# Tuning a nanobody against a gp18 plug domain

The surface this nanobody covers is formed by an extended stretch near the target's N-terminus and a neighboring strand with its adjoining loop, where hydrophobic side chains lie close to two glutamates. The target is a cyanophage baseplate Pam3 plug gp18 domain-containing protein from an Acetobacteraceae bacterium, possibly just one domain of it. All structures and binding outcomes here are computed, not measured.

Target sequence: MSEAFLIPISALSDQKFTLEIQNQKLQLHLRQRKYGLYCDLWINDVLRLAGRLCLDRTFLLQDSTRPLQGDFIFIDTQGQEDPDYSALGERFKLYFQSM

Starting nanobody: QVQLVESGGGLVQAGGSLRLSCAASGNLPENATMGWYRQTPGSQRELVATIDVRGGGFAGNTNYVDSVKGRFTISGDNAKNTVYLQMSSLKPEDTAVYYCNLRITNPRLQIRADYWGQGTQVTVSS

The two are predicted to dock like this:
């Protein structure tokens, strides 16, 4: 059974944070740019996503999840808009969904 | 949003008292641990005290490093989402930058996230 875990994030145009998931070290860097919110993501200090555009209800890693058994997904709790920095953590929530 | 803001640090004479506060913005998670760590230059952060967060509020379970037992008390105010560290009988050895921490875990999914405040300086003069 898959589960989703809410990743607390801040309403900031630039933030970087680390997580430990399934004994793997992850680092995420979220940056707001003109055309949307972009994510860089490292797993065990190896860059897996460089400048991935964050889209509503769209998994971030897709084919690049290994060794994670799961992926990240942004959810607009008030509609179907792509995430924007000004409402991160409230309207636009980030989840890790296990597989 | 999870932001941690510490306050209450300062300069105090040995034997004196201070109360540190750490306010957490947003709702507290269902399961977590909040607490205080301290760090002197050239050393790693060391645990000082923790308090469990259960059901979005502070539980009574606390833990202390041996060097502060009987002198420091950690507590929480559910209405303000604020954890306090009451420090008494302060010694020069307690001089450090004190950091608030929120640790969120999900053991079933093997997830751990640590959130830190910016730190507040405590200086105990002899």
């Amino acid at each position: 059974m898959s589960e989703a875990f809410l990743i607390p994030i801040s309403a900031l145009s630039d933030q970087k944070f680390t997580l430990e998931i399934q004994n793997q070290k992850l680092q995420l860097h979220l940056r707001q740019r003109k055309y949307g919110l972009y994510c860089d993501l490292w797993i065990n200090d190896v860059l897996r996503l460089a400048g991935r555009l964050c889209l509503d209800r769209t998994f971030l890693l897709q084919d690049s999840t290994r060794p994670l058994q799961g992926d990240f997904i942004f959810i607009d709790t008030q509609g179907q808009e792509d995430p924007d920095y000004s409402a991160l953590g409230e309207r636009f929530k980030l989840y890790f969904q296990s597989m | 949003q999870v932001q941690l803001v510490e306050s209450g640090g300062g300069l105090v004479q040995a034997g004196g008292s201070l109360r540190l506060s750490c306010a957490a913005s947003g709702n507290l998670p269902e399961n977590a641990t909040m607490g205080w760590y301290r760090q002197t230059p050239g050393s790693q952060r060391e645990l000082v005290a923790t308090i469990d967060v259960r059901g979005g509020g502070f539980a009574g379970n606390t833990n202390y490093v041996d060097s502060v037992k009987g002198r420091f008390t950690i507590s929480g105010d559910n209405a303000k989402n604020t954890v306090y560290l009451q420090m008494s009988s302060l010694k020069p050895e307690d001089t450090a930058v004190y950091y608030c921490n929120l640790r969120i875990t999900n053991p079933r999914l093997q997830i751990r996230a640590d959130y830190w405040g910016q730190g507040t300086q405590v200086t105990v003069s002899s």

Numbering runs sequentially along each chain, not by an antibody scheme. The nanobody binds mainly through CDR3 in the starting model. Each design is compared with the parent, the best design so far, which stays the same unless a design replaces it. All substitutions are in the binder.

## Design 1

Problem: What do N106→F and A113→F, both in CDR3, do to the starting nanobody?

Solution: The pair is expected to hurt. In the parent, N106 rests against target F5, while A113 only grazes target L19. With both rings added, no reliable binding mode emerges. One may crowd the interface, but this design cannot say which.

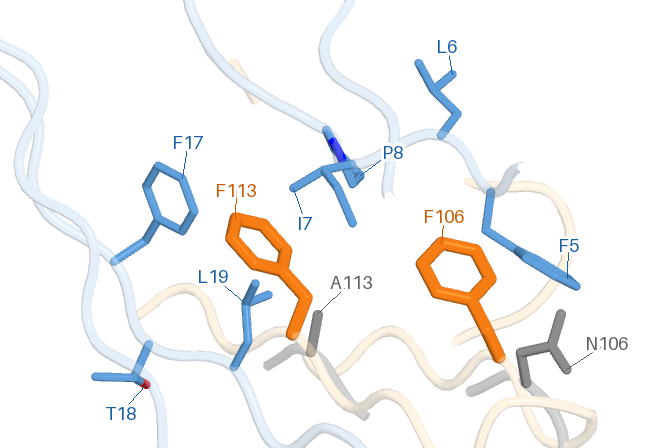
A113→F and N106→F near target F5, P8 and L19, with old side chains gray, new ones orange and target residues blue. Throughout, dashed lines are the polar contacts of just the one model drawn; the text follows the consensus of the predictions, so the two can differ.

## Design 2

Problem: How does A113→F fare alongside E30→R in CDR1?

Solution: This combination is expected to help and becomes the parent. F113 reaches target P8 and L19, nonpolar partners that suit a phenyl ring. In exchange, binder V2 and I104 leave P8, and binder Y115 loses its hydrogen bond to the P8 backbone. Position 30 has no lasting target contact before or after, so F113 is the likelier contributor, although it is not isolated. That casts suspicion on F106 in design 1.

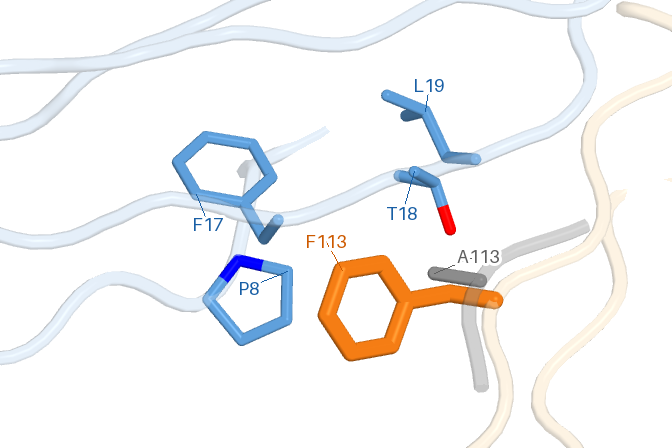
A113→F beside target P8, F17, T18 and L19.

## Design 3

Problem: What follows from L109→H in CDR3?

Solution: It is expected to hurt badly. L109 lies against target E3 and F5, and with histidine the nanobody has no dependable placement. A flat, polar ring is probably a poor stand-in for leucine's hydrophobic branch.

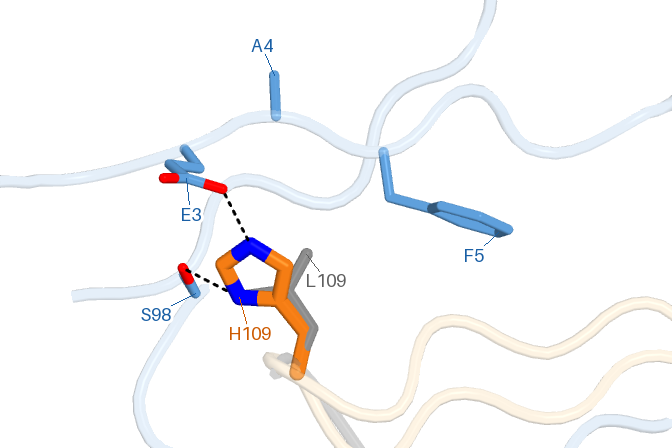
L109→H near target E3, A4, F5 and S98.

## Design 4

Problem: What is the effect of N106→M, R108→H and R112→S in CDR3?

Solution: Together they are expected to hurt greatly. Parent R108 forms a salt bridge with target E3, and R112 forms another with target E20, plus a backbone hydrogen bond. Neither replacement is reliably charged, and methionine lengthens the side chain beside target F5. The docking becomes uncertain, plausibly through lost charge pairing, but blame cannot be divided.

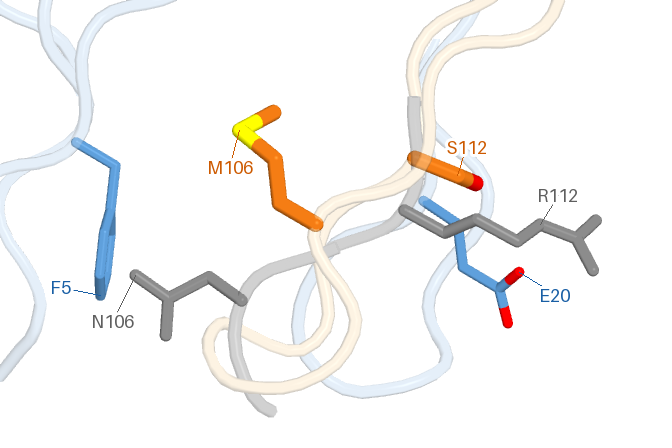
R112→S and N106→M with target E20 and F5.

## Design 5

Problem: How do I104→T, L109→E and R112→Q in CDR3 compare with the parent?

Solution: The three are expected to hurt severely, and no trustworthy complex results. Two hydrophobic partners of target F5 turn polar, a negative charge arrives near target E3, and the positive partner of target E20 disappears. Any of these could contribute.

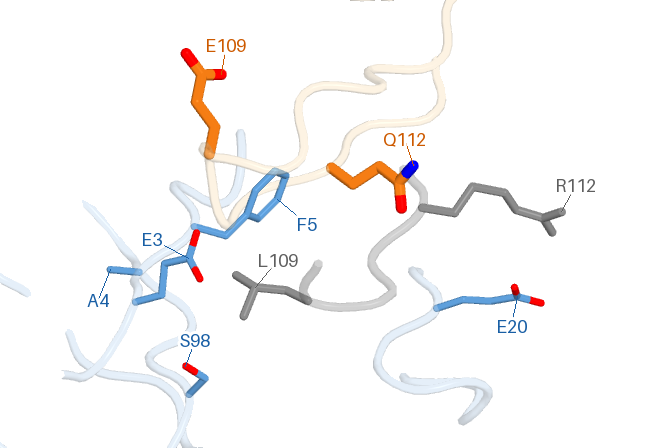
R112→Q and L109→E near target E20, E3 and F5, with the variant laid onto the parent's pose.

## Design 6

Problem: What does F113→Y do in CDR3?

Solution: The substitution is expected to hurt. F113 sits on target P8 and L19, whereas the tyrosine version cannot be placed with confidence. The only addition is a hydroxyl, which may be hard to accommodate in these nonpolar surroundings.

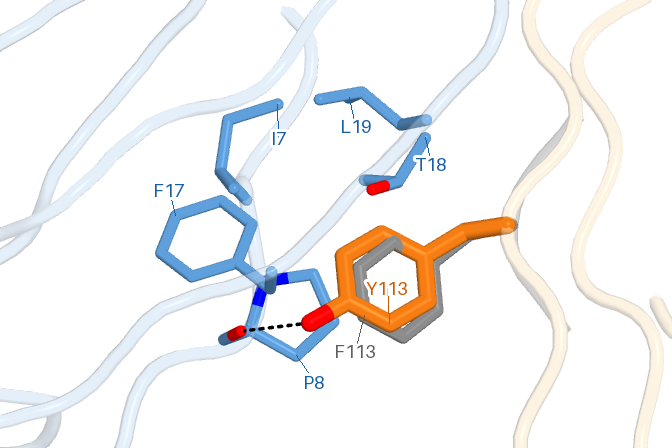
F113→Y among target I7, P8, F17 and L19.

## Design 7

Problem: What happens with L109→V?

Solution: Valine is expected to hurt a great deal. Leucine's fit against target E3 and F5 gives way to an unresolved binding mode. Valine is hydrophobic too, but shorter and branched nearer the backbone, so reach and shape seem to matter here.

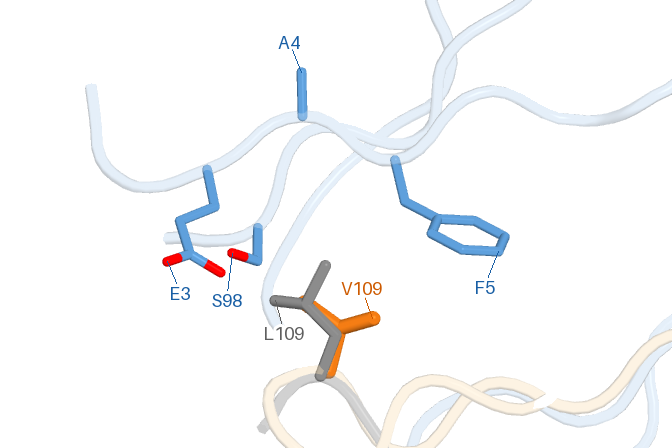
L109→V beside target E3, A4, F5 and S98.

## Design 8

Problem: How do R108→K and Q110→G in CDR3 affect predicted binding?

Solution: They are expected to hurt. K108 keeps the salt bridge to target E3, and G110 keeps the backbone hydrogen bond to target Q22, but each loses its packing against that partner. The polar links alone apparently do not suffice, and glycine may also loosen the loop.

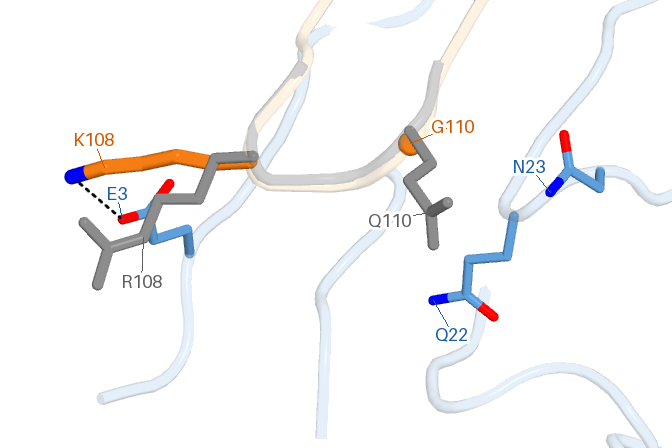
Q110→G and R108→K with target Q22, N23 and E3.

## Design 9

Problem: What comes of L109→D?

Solution: Aspartate is expected to hurt sharply, leaving no convincing pose. It offers little nonpolar surface to target F5 and may repel target E3. Since neutral valine also does poorly, losing leucine's fit is probably the shared cause.

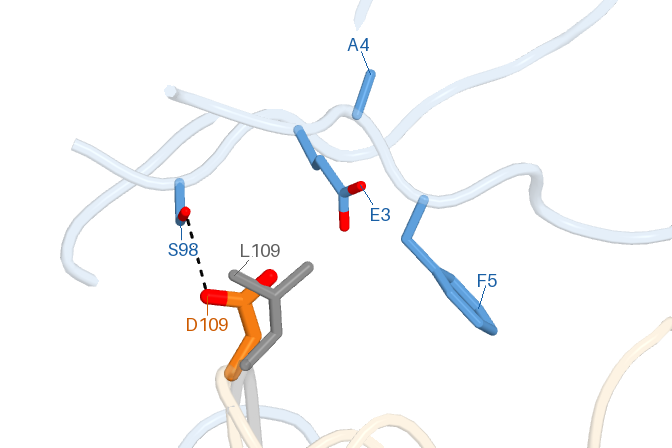
L109→D near target E3, A4, F5 and S98.

## Design 10

Problem: What do I111→Y, F113→M and Y115→D in CDR3 do together?

Solution: This set is expected to hurt heavily. In the parent, I111 contacts target F5 and I21, F113 covers P8 and L19, and Y115 leans on P8. The design adds bulk at the first site and removes rings from the other two, with no credible docking left to show which matters most.

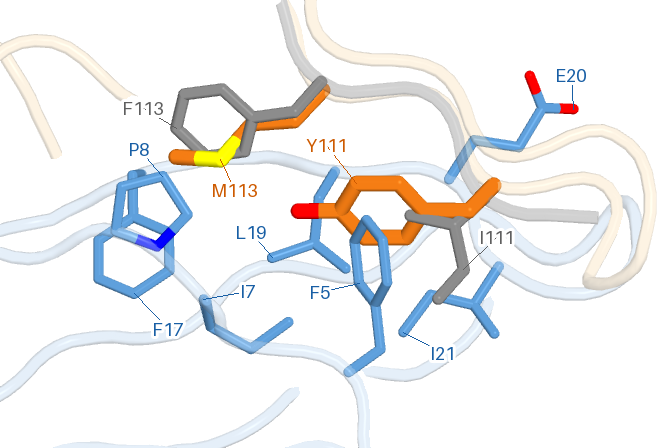
I111→Y and F113→M near target F5, P8, L19 and I21.

## Design 11

Problem: How does the nanobody respond to R112→H with F113→V?

Solution: These neighboring substitutions are expected to hurt considerably. Histidine is ill suited to arginine's salt bridge with target E20, and valine offers less surface to target P8 and L19. The placement is too uncertain to separate these possibilities.

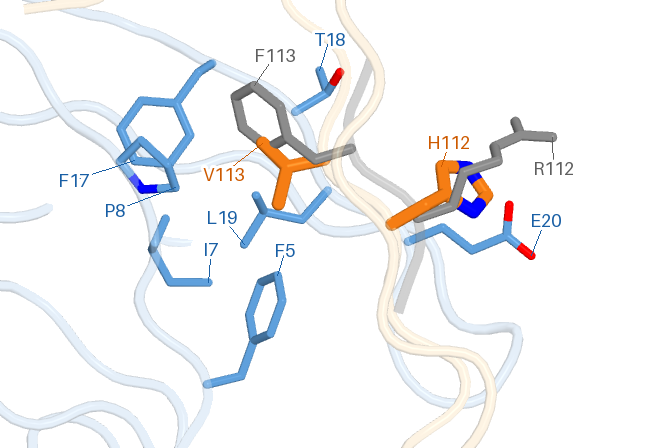
F113→V and R112→H with target P8, L19 and E20.

## Design 12

Problem: What is the result of R112→Y alone?

Solution: Tyrosine is expected to hurt, and the model settles on no firm pose. R112 engages target E20 through backbone, packing and charge. Tyrosine could keep the first two but not the third, suggesting that the salt bridge matters. Every replacement tried here weakens or removes that charge.

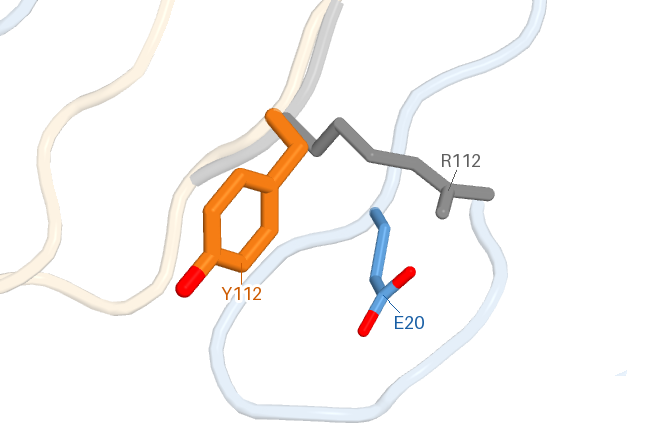
R112→Y beside target E20.

## Design 13

Problem: What does N106→S do?

Solution: Serine is expected to help, making this the new parent. S106 still touches target F5, while binder L109 gains target A4 and binder I111 gains target F96. A smaller side chain may let the loop settle closer, consistent with the poor showing of designs carrying the bulkier F106 or M106.

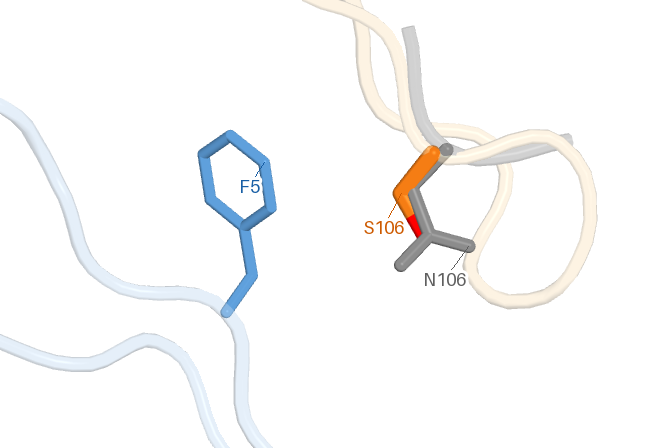
N106→S next to target F5.

## Design 14

Problem: How do I104→G and L109→V perform on this parent?

Solution: They are expected to hurt substantially. Both original residues contact target F5, and L109 also meets E3 and A4. Shortening both leaves no well-defined complex. L109→V already carries a large predicted penalty alone, so glycine's share is unknown.

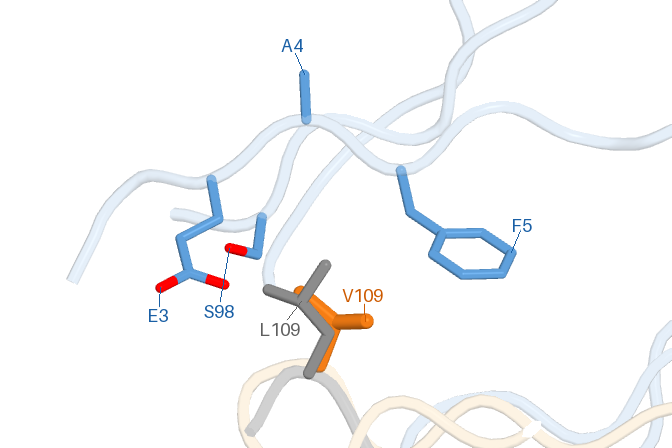
L109→V with target E3, A4, F5 and S98.

## Design 15

Problem: What follows from I104→V, R108→K and F113→V?

Solution: The trio is expected to hurt a lot. V104 only brushes target F5. V113 contacts target F5 and L19 but gives up P8 and F17, and binder L109 loses target A4. K108 retains the salt bridge to target E3 and adds packing there, so reduced hydrophobic coverage is the more plausible cause.

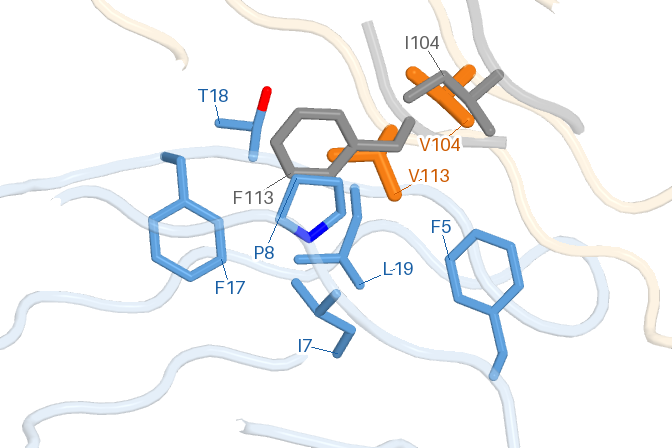
F113→V and I104→V near target F5, P8, F17 and L19.

## Design 16

Problem: What is the effect of Y115→W at the end of CDR3?

Solution: Tryptophan is expected to help, and this design takes over as parent. Like tyrosine, it rests on target P8, and binder I104 now regains contact with that proline. Prolines stack well on aromatic faces, and the broader indole probably provides a better seat.

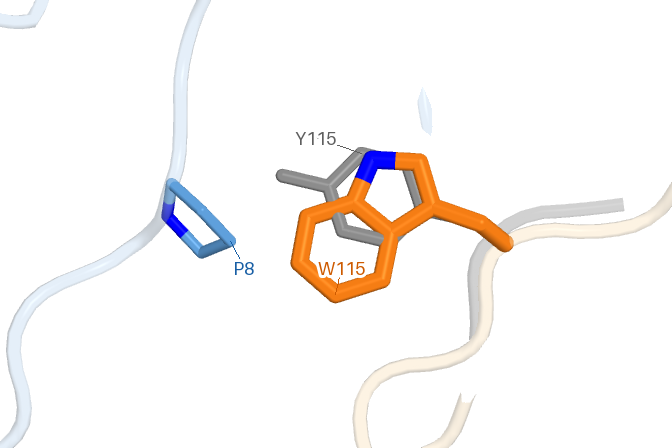
Y115→W against target P8.

## Design 17

Problem: How does F113→Y fare with S106 and W115 in place?

Solution: Again it is expected to hurt. Y113 keeps target P8, F17 and L19 and adds I7. However, binder L109 loses target A4, I111 loses target F96, and R112 no longer packs against target E20. Making room for the hydroxyl may shift the loop, so a local gain costs contact elsewhere.

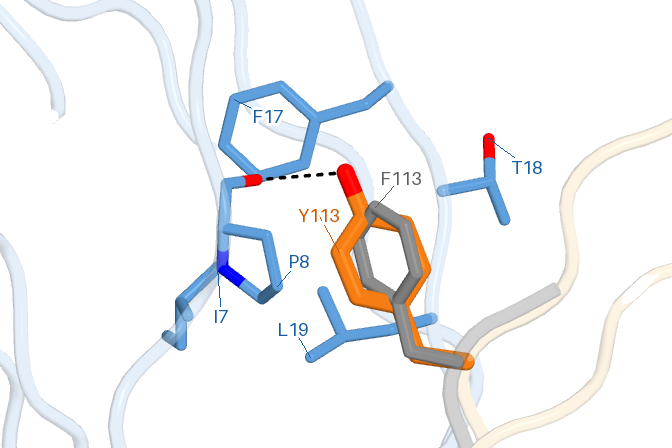
F113→Y with target I7, P8, F17 and L19.

## Design 18

Problem: What do M34→V in CDR1, D52→S in CDR2 and I111→V in CDR3 do together?

Solution: The combination is expected to help and is carried forward. V111 keeps target F5 and I21 but drops F96. Binder L109 gains target S98, and F113 gains target F5 and I7, while binder Q1 loses a hydrogen bond to target S10. The smaller valine may let its neighbors approach. Positions 34 and 52 make no consistent target contact but could act indirectly, so no single substitution earns the credit.

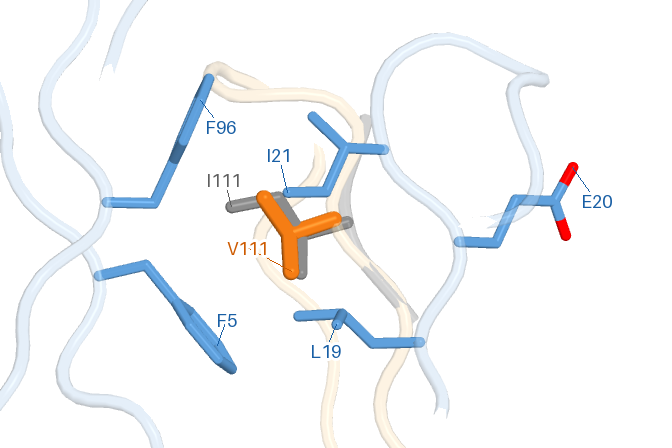
I111→V among target F5, L19, E20, I21 and F96.

## What this target wants

Design 18 is the best overall, carrying E30→R, M34→V, D52→S, N106→S, I111→V, A113→F and Y115→W. It is predicted to bind far better than the start, although its modelled interface is only moderately confident.

Final nanobody: QVQLVESGGGLVQAGGSLRLSCAASGNLPRNATVGWYRQTPGSQRELVATISVRGGGFAGNTNYVDSVKGRFTISGDNAKNTVYLQMSSLKPEDTAVYYCNLRITSPRLQVRFDWWGQGTQVTVSS

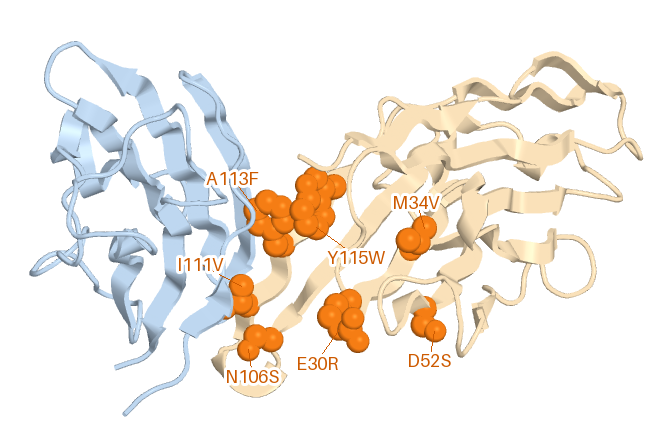
The final complex, with the target pale blue, the binder pale orange and side chains that differ from the start as orange spheres.

The predictions favor a CDR3 that closely covers the hydrophobic patch around target F5, P8 and L19. They prefer leucine at binder 109, phenylalanine at 113, tryptophan at 115 and a small serine at 106. Isoleucine at 104 and valine or isoleucine at 111 complete the cover, though neither position is tested alone.

Around that patch, they favor arginine at binder 112 for target E20, a positive side chain at 108 for target E3, and backbone hydrogen bonds from 110 and 112 to target Q22 and E20. They disfavor shorter or polar residues at 109, a hydroxyl on the ring at 113 and loss of charge at 112. With less certainty, they also argue against bulk at 106 and smaller side chains at 104, 110 or 113.